The target is a mannitol/fructose-specific IIA component (Ntr-type) of the phosphotransferase system from Spirochaetota.

Target sequence: MNLLDVLDKDLVKVPLNAIDKLGIIGELVDVVTKAKGYSSQQHDDILNAVLSRESLGSTGIGNGIAIPHAKTDAVDHVSMVVGISRIPVDFSSPDEVKSKIFFLVLAPSKEASAHVELLASIARTCTSQIFRRMLEQSKNRDEVVRLFME

The starting design was a 75-residue helical minibinder: SLAEMYRRFQRALRAGDDERVMRLSADAAREVGLEPVMTELNNIVAKLDEVTRKAVWLMLFIDLLYDIGEKRARQ

Folding the sequences together gives this model.
Amino acid sequence: MNLLDVLDKDLVKVPLNAIDKLGIIGELVDVVTKAKGYSSQQHDDILNAVLSRESLGSTGIGNGIAIPHAKTDAVDHVSMVVGISRIPVDFSSPDEVKSKIFFLVLAPSKEASAHVELLASIARTCTSQIFRRMLEQSKNRDEVVRLFME
Amino acid sequence: SLAEMYRRFQRALRAGDDERVMRLSADAAREVGLEPVMTELNNIVAKLDEVTRKAVWLMLFIDLLYDIGEKRARQ
Repeated sequence: MNLLDVLDKDLVKVPLNAIDKLGIIGELVDVVTKAKGYSSQQHDDILNAVLSRESLGSTGIGNGIAIPHAKTDAVDHVSMVVGISRIPVDFSSPDEVKSKIFFLVLAPSKEASAHVELLASIARTCTSQIFRRMLEQSKNRDEVVRLFME
Repeated sequence: SLAEMYRRFQRALRAGDDERVMRLSADAAREVGLEPVMTELNNIVAKLDEVTRKAVWLMLFIDLLYDIGEKRARQ
């Protein structure tokens, strides 16, 4: 599964307003909850799953990018939220660079292989320094979507 | 335990002990039957830059160990 298969303008937020890891994760989960019309129970299950996964080892991958994620049956399909922050947030990345580009990835258990492929696709797409700079400078969700479609 | 295995792996990474990282990964993969998956995981990260390769590898390896631990607990 490629990230273009799950890219959705309603799942893009620019800018994120949170100032720390917990806030970033909460804000990203709020985006998908609103866009998908999830219940309060689904929201709480998703949030807890993402926080639980993050506690096993932070999902900062370097170069200003973090990919908080979880497998949870609170969602029906693989989903990707894109968030751009103006404030760098510590996700314990190996290069010690704080993150400004965020991808929240959620998948039900039945789509576990698609989940891994999506995480890998995100990492590969963001290898370009020019692409990362353009993402960080995006002013709104339309700009973000345009960057991925090019 | 899976949590203990993870902590040993993290400590080796933080110490820059590449030999220990390799041994802990190989031992974990053998114990849980992941040797073929380790090859696929290495292929996934091979085209990433040096900064992200270790981070993505570790992230995906933790996900695999967690999944195996969950499946075994349910059986």

The target's site combined nonpolar surface, including L56, I61, P94 and the helical face of V116, L119, A120 and A123, with polar residues such as R53, H69 and K71. The binder met it mainly through helix 4. All structures and binding effects here were computed, and none of these binders was made or assayed.

The first mutant, A55F, enlarged a helix 4 alanine that rested against target I61 and P94. It was disfavored by the calculation. Phenylalanine reached the same two residues, but binder V51 lost target D95 and binder I62 lost target L56, suggesting that the ring displaced the helix.

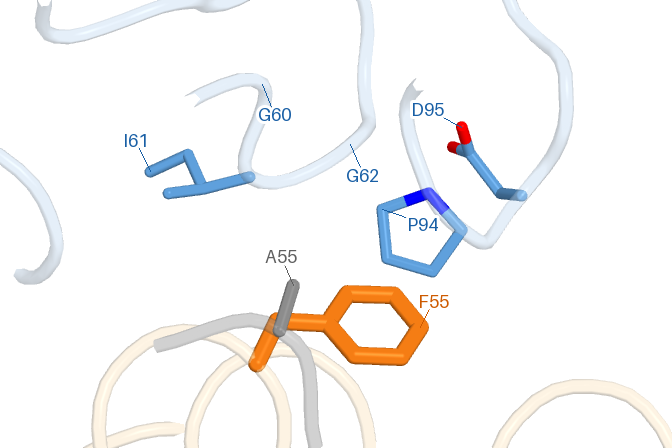
A55F beside target I61 and P94, with the old side chain gray, the new one orange and target residues blue. Each close-up shows one of several predicted models, with close polar atoms joined by dashes; the description keeps to bonds found in a majority of the models.

A55I placed a branched side chain at the same contact with target I61 and P94. Predicted binding was reduced. Isoleucine found no new partner, and binder V51 again lost target D95, so there was probably little spare room.

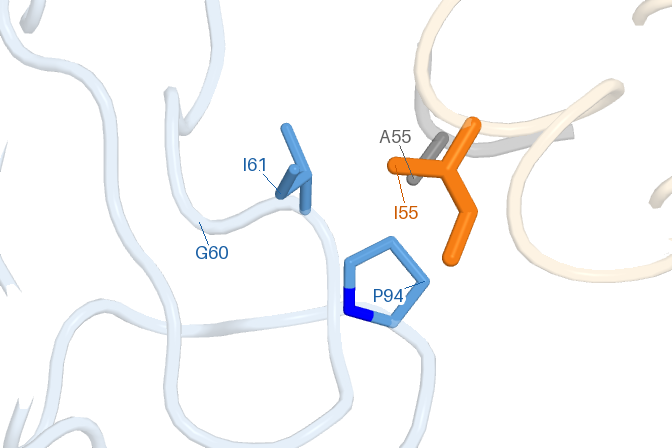
A55I beside target G60, I61 and P94.

A3G removed a methyl group from helix 1, where alanine had no lasting contact with the target. The mutation was predicted to be neutral. Glycine made no contact either, and its flexibility presumably mattered little so near the chain's end.

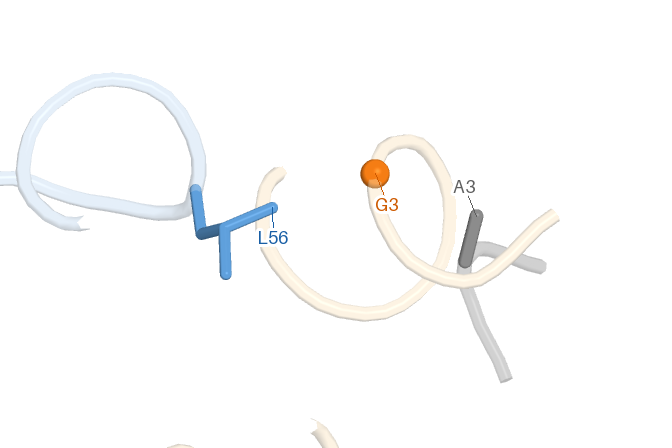
A3G, shown with target L56.

M59R replaced a helix 4 methionine that lay among target T59, I61, H69 and L119 and formed a backbone hydrogen bond with target R53. This mutant was inferior by the score. Arginine hydrogen-bonded to the target backbone at S58 and G60 but kept only I61 of the old partners. Those bonds apparently could not repay the lost packing and the cost of burying a charge.

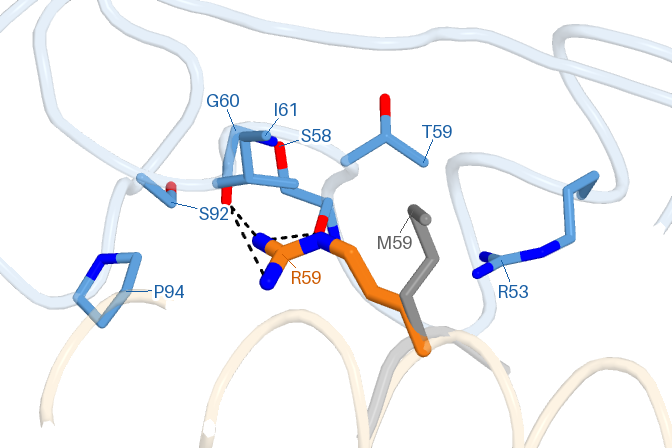
M59R among target R53, S58, T59, G60 and I61.

I44L+V51F changed a helix 3 isoleucine that grazed target V116, A120 and R124, and a helix 4 valine that touched target D95. The pair was predicted to be deleterious. Leucine engaged target A120 and R124, and phenylalanine covered target P94 and D95, but binder A55 lost target P94 and binder I62 lost target L56. Helix 4 may have shifted, though neither mutation could be blamed individually.

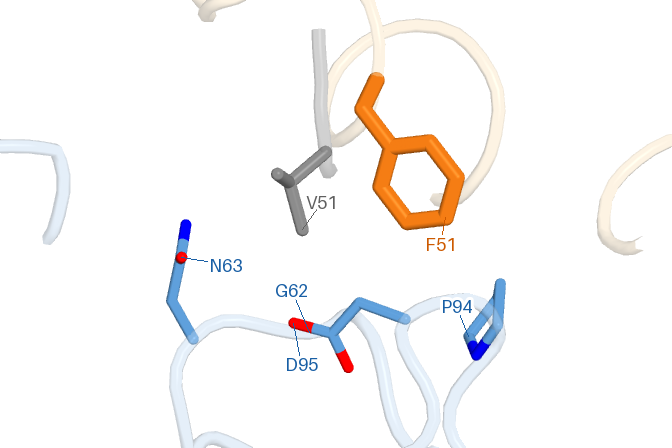
V51F near target N63, P94 and D95.

V51M, on its own, lengthened the valine next to target D95. The calculation disfavored it. Methionine touched target P94 instead, and binder I62 parted from target L56, hinting that extra bulk here disturbed the seating of helix 4.

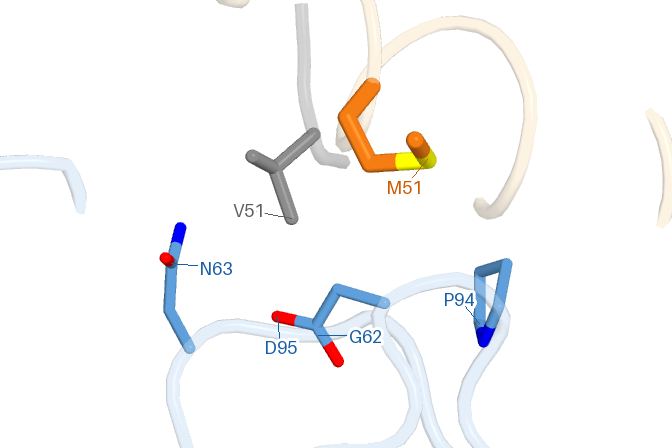
V51M near target N63, P94 and D95.

R23Q removed a charge from helix 2, at a position with no steady target partner. Predicted binding was unchanged. Glutamine also stayed clear of the target, which likely explained the indifference.

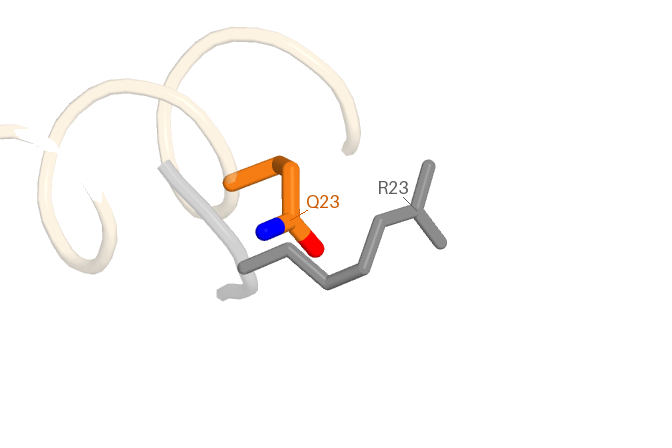
R23Q, with no target residue close enough to draw.

A55M put a long, flexible side chain where alanine met target I61 and P94. Predicted binding was reduced. Methionine kept P94 but lost I61. With phenylalanine and isoleucine also disfavored, size seemed to matter more here than shape.

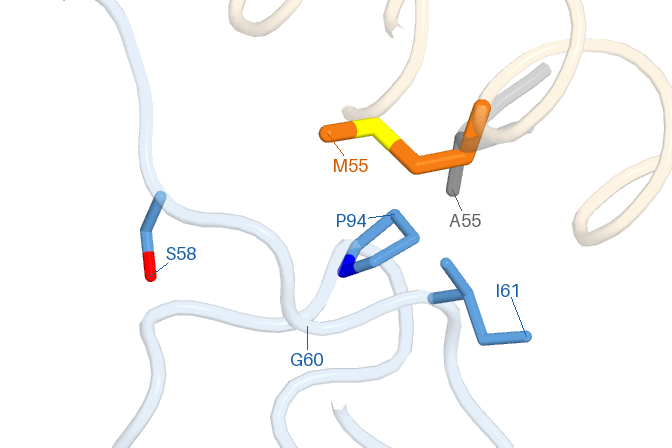
A55M beside target G60, I61 and P94.

G69A replaced a helix 4 glycine that had no persistent target contact. It was predicted to be neutral. Alanine generally stabilizes helices, but it touched nothing on the target, and a new hydrogen bond from binder Q10 to the backbone of target S55 brought no evident advantage.

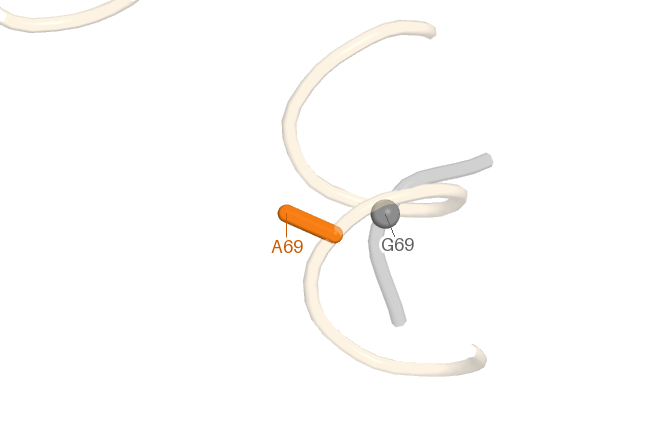
G69A, with no target residue nearby.

Y6E+D63P altered a helix 1 tyrosine lying on target L56 and G57, and a helix 4 aspartate that formed a salt bridge with target R53 and a hydrogen bond with target H69. The calculation strongly disfavored the pair, and no reliable bound arrangement emerged. Proline probably disrupted helix 4, although losing the aromatic ring may also have contributed.

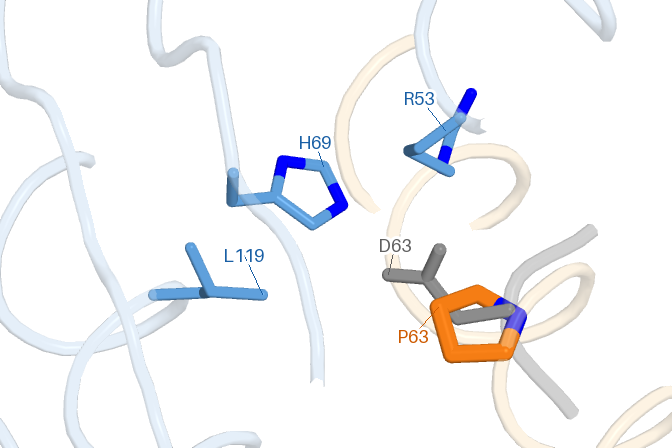
D63P with target R53, H69 and L119.

E35D+V56P shortened a helix 3 glutamate with no regular target partner and replaced a helix 4 valine that touched target I61. The mutant was far inferior by the score and could not be placed on the target with confidence. Proline, which lacks the amide hydrogen a helix needs, was the likelier cause, but it was not examined alone.

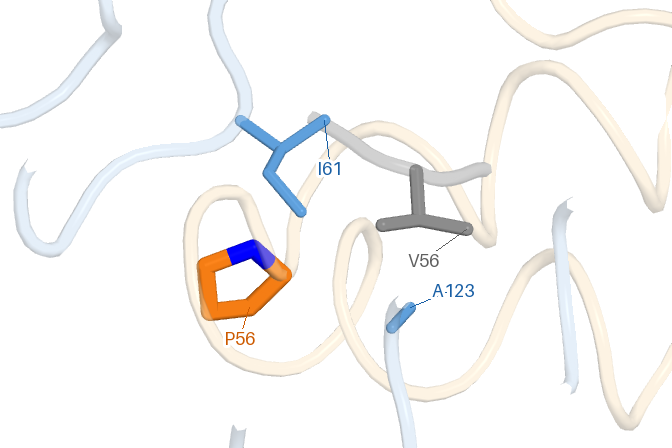
V56P overlaid on the current lead's pose, with target I61 and A123.

T52F enlarged a helix 4 threonine that only brushed target I61, G62 and N63. Predicted binding was essentially unchanged. The ring lay against target I61, N63, I65, A123 and C126, so there was evidently room for it, but the contacts did not explain why it earned nothing.

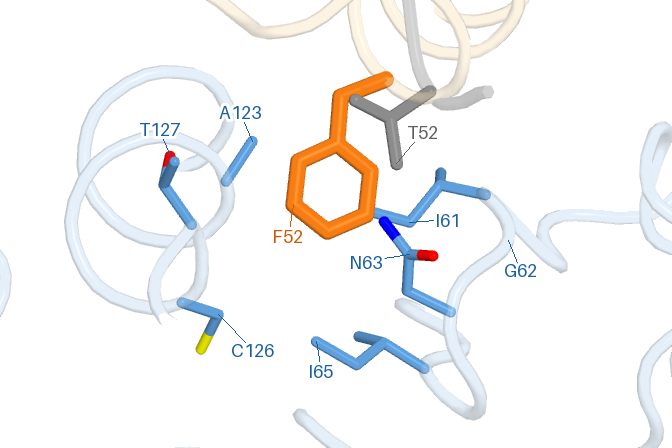
T52F among target I61, N63, I65, A123 and C126.

D63N neutralized the binder aspartate that paired with target R53 and hydrogen-bonded to target H69. Predicted binding was greatly improved, and this mutant replaced the starting design as the current lead. Asparagine gave up the salt bridge but hydrogen-bonded to both residues. On helix 3, binder L34 gained target A112 and S113, and binder V37 gained target S113, while binder Y6 lost target L56. A neutral amide costs less to strip of water than a carboxylate, which may have outweighed the ion pair.

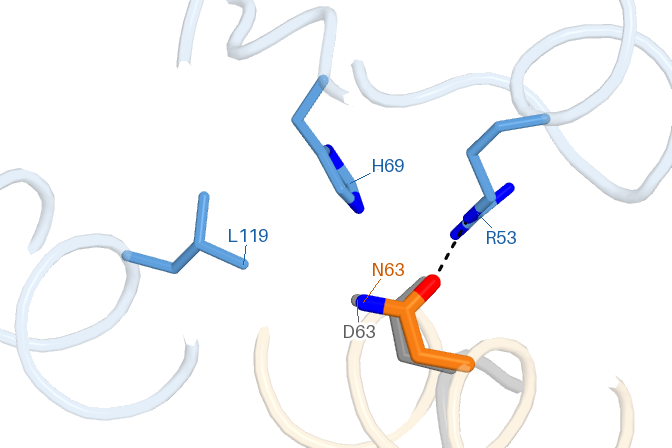
D63N facing target R53, H69 and L119.

T39V, made on the new lead, swapped a hydroxyl for a methyl at a helix 3 position with no stable target contact. It was predicted to be neutral. Valine likewise remained outside the interface, and added contacts elsewhere, including binder K47 with target R124, apparently counted for little.

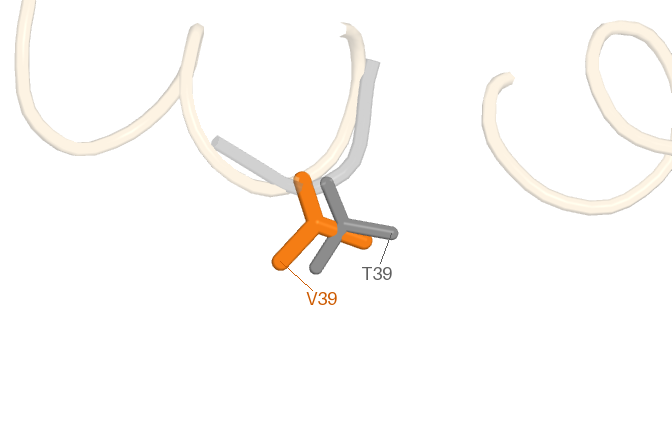
T39V, with no target residue within drawing range.

M38G+L41E changed two helix 3 residues, a methionine that skimmed target V116 and a leucine resting on target A120. Together they were predicted to be strongly deleterious. Glycine made no contact, glutamate sat against the like-charged target E117, and binder L34 and V37 lost their contacts in the target's A112 and S113 patch. A loosened helix, charge repulsion or both could have been responsible.

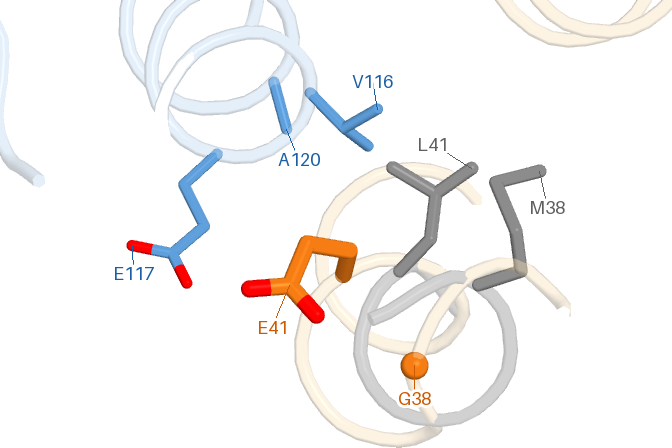
M38G+L41E opposite target V116, E117 and A120.

L48K+V51A replaced a loop leucine lying against target A123 and R124 and trimmed the valine that, in the current lead, touched target P94 and D95. Predicted binding was sharply reduced, leaving no dependable model of the complex. Giving up two neighboring nonpolar contacts plausibly unseated this end of the interface.

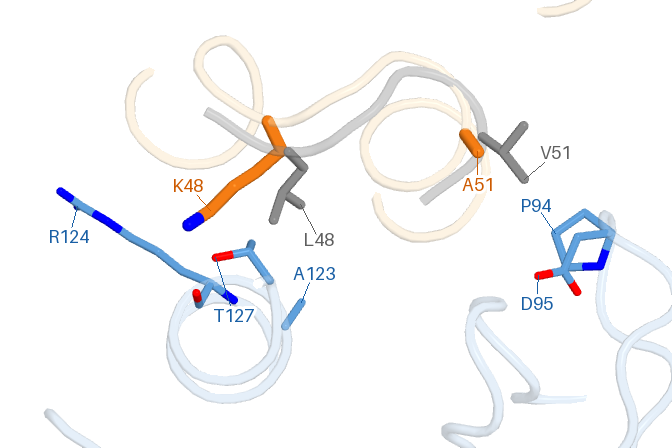
L48K+V51A overlaid on the current lead's pose, with target P94, D95, A123 and R124.

N63S shortened the binder asparagine that hydrogen-bonded to target R53 and H69. The mutant was about equal by the score, so asparagine stayed. Serine made both hydrogen bonds, supporting the idea that this position suited an uncharged polar group.

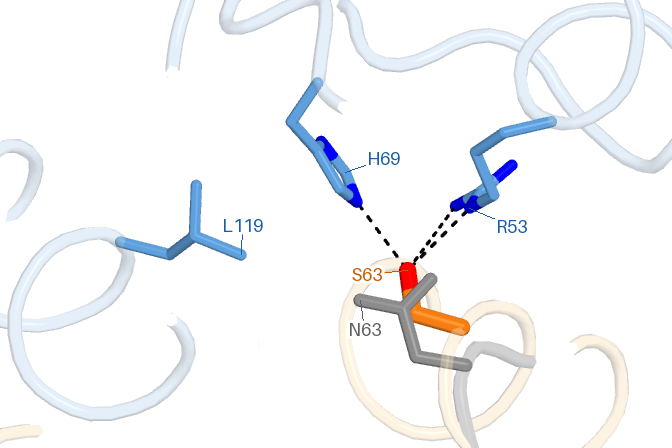
N63S facing target R53, H69 and L119.

A55R+Y66R put arginines in place of the alanine against target I61 and P94 and a helix 4 tyrosine on target L56. The combination was heavily disfavored by the calculation, and its placement on the target was uncertain. Crowding at binder position 55 would fit the earlier mutants, though the share due to Y66R was unknown.

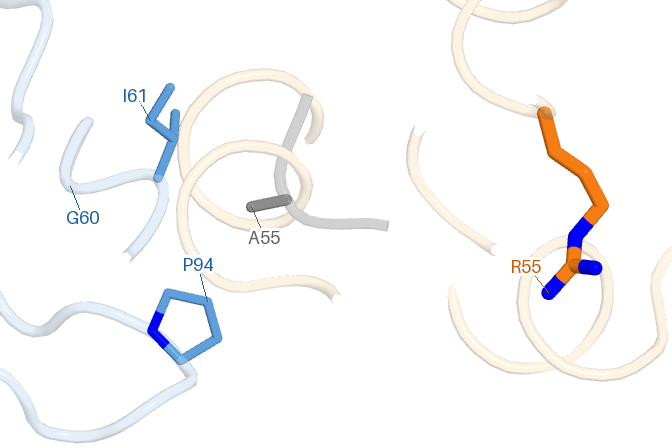
A55R overlaid on the current lead's pose, with target G60, I61 and P94.

L41E+Y66Q replaced the leucine on target A120 and the tyrosine on target L56. It was superior by the score and became the current lead. Glutamine kept the L56 contact, and glutamate lay along target V116, E117 and A120 despite the like charge of E117. Binder M38, V45 and M59 gained target V116, A120 and I67, respectively, and binder E40 no longer sat close to target E117. Helix 3 may have settled more snugly, but neither mutation could be credited alone. L41E was evidently tolerable in this setting, pointing to M38G, or that particular pairing, in the earlier loss.

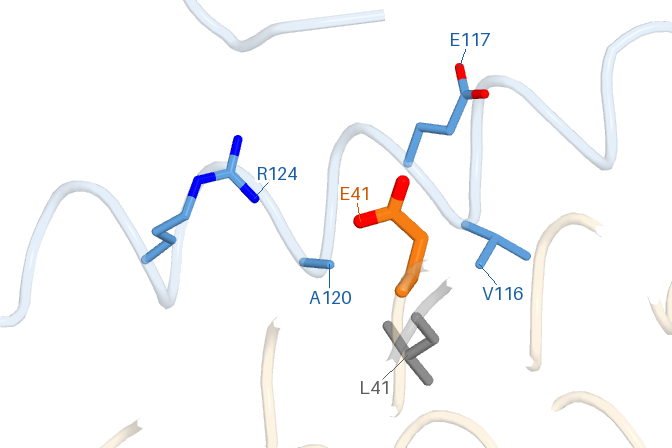
L41E opposite target V116, E117, A120 and R124.

The best design overall was L41E+D63N+Y66Q, with a confidently modelled interface and predicted binding far better than that of the start.

Final sequence: SLAEMYRRFQRALRAGDDERVMRLSADAAREVGLEPVMTEENNIVAKLDEVTRKAVWLMLFINLLQDIGEKRARQ

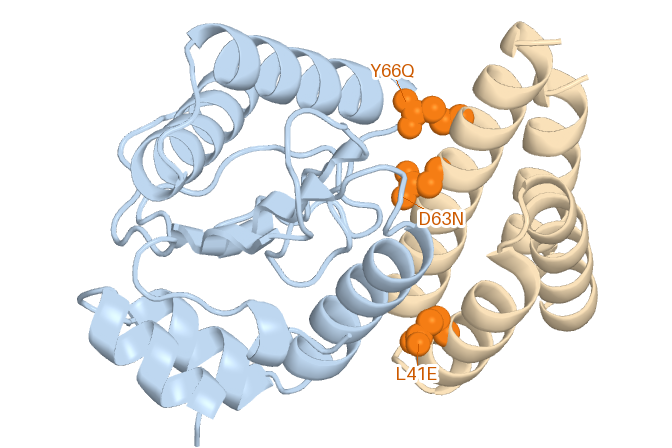
The final complex, with the target pale blue, the binder pale orange and the side chains of L41E, D63N and Y66Q as orange spheres.

For this target, the predictions favored an unbroken helix 4 with a closely fitted nonpolar face: a small alanine at binder position 55 against target I61 and P94, valines at binder positions 51 and 56, and binder M59 reaching target T59, I67, H69 and L119. The clearest gain came from an uncharged hydrogen-bonding residue at binder position 63, where asparagine or serine engaged target R53 and H69. Around this core, binder I62 and Q66 covered target L56, binder D67 and E70 paired with target K71, and helix 3 and binder L48 lined the target helix from A112 to R124.

The calculation disfavored larger side chains at binder positions 51 and 55 and arginine at 59. It also disfavored paired mutations that put proline in helix 4, glycine at binder position 38 or lysine at 48, and it was indifferent to the single mutations tried away from the interface.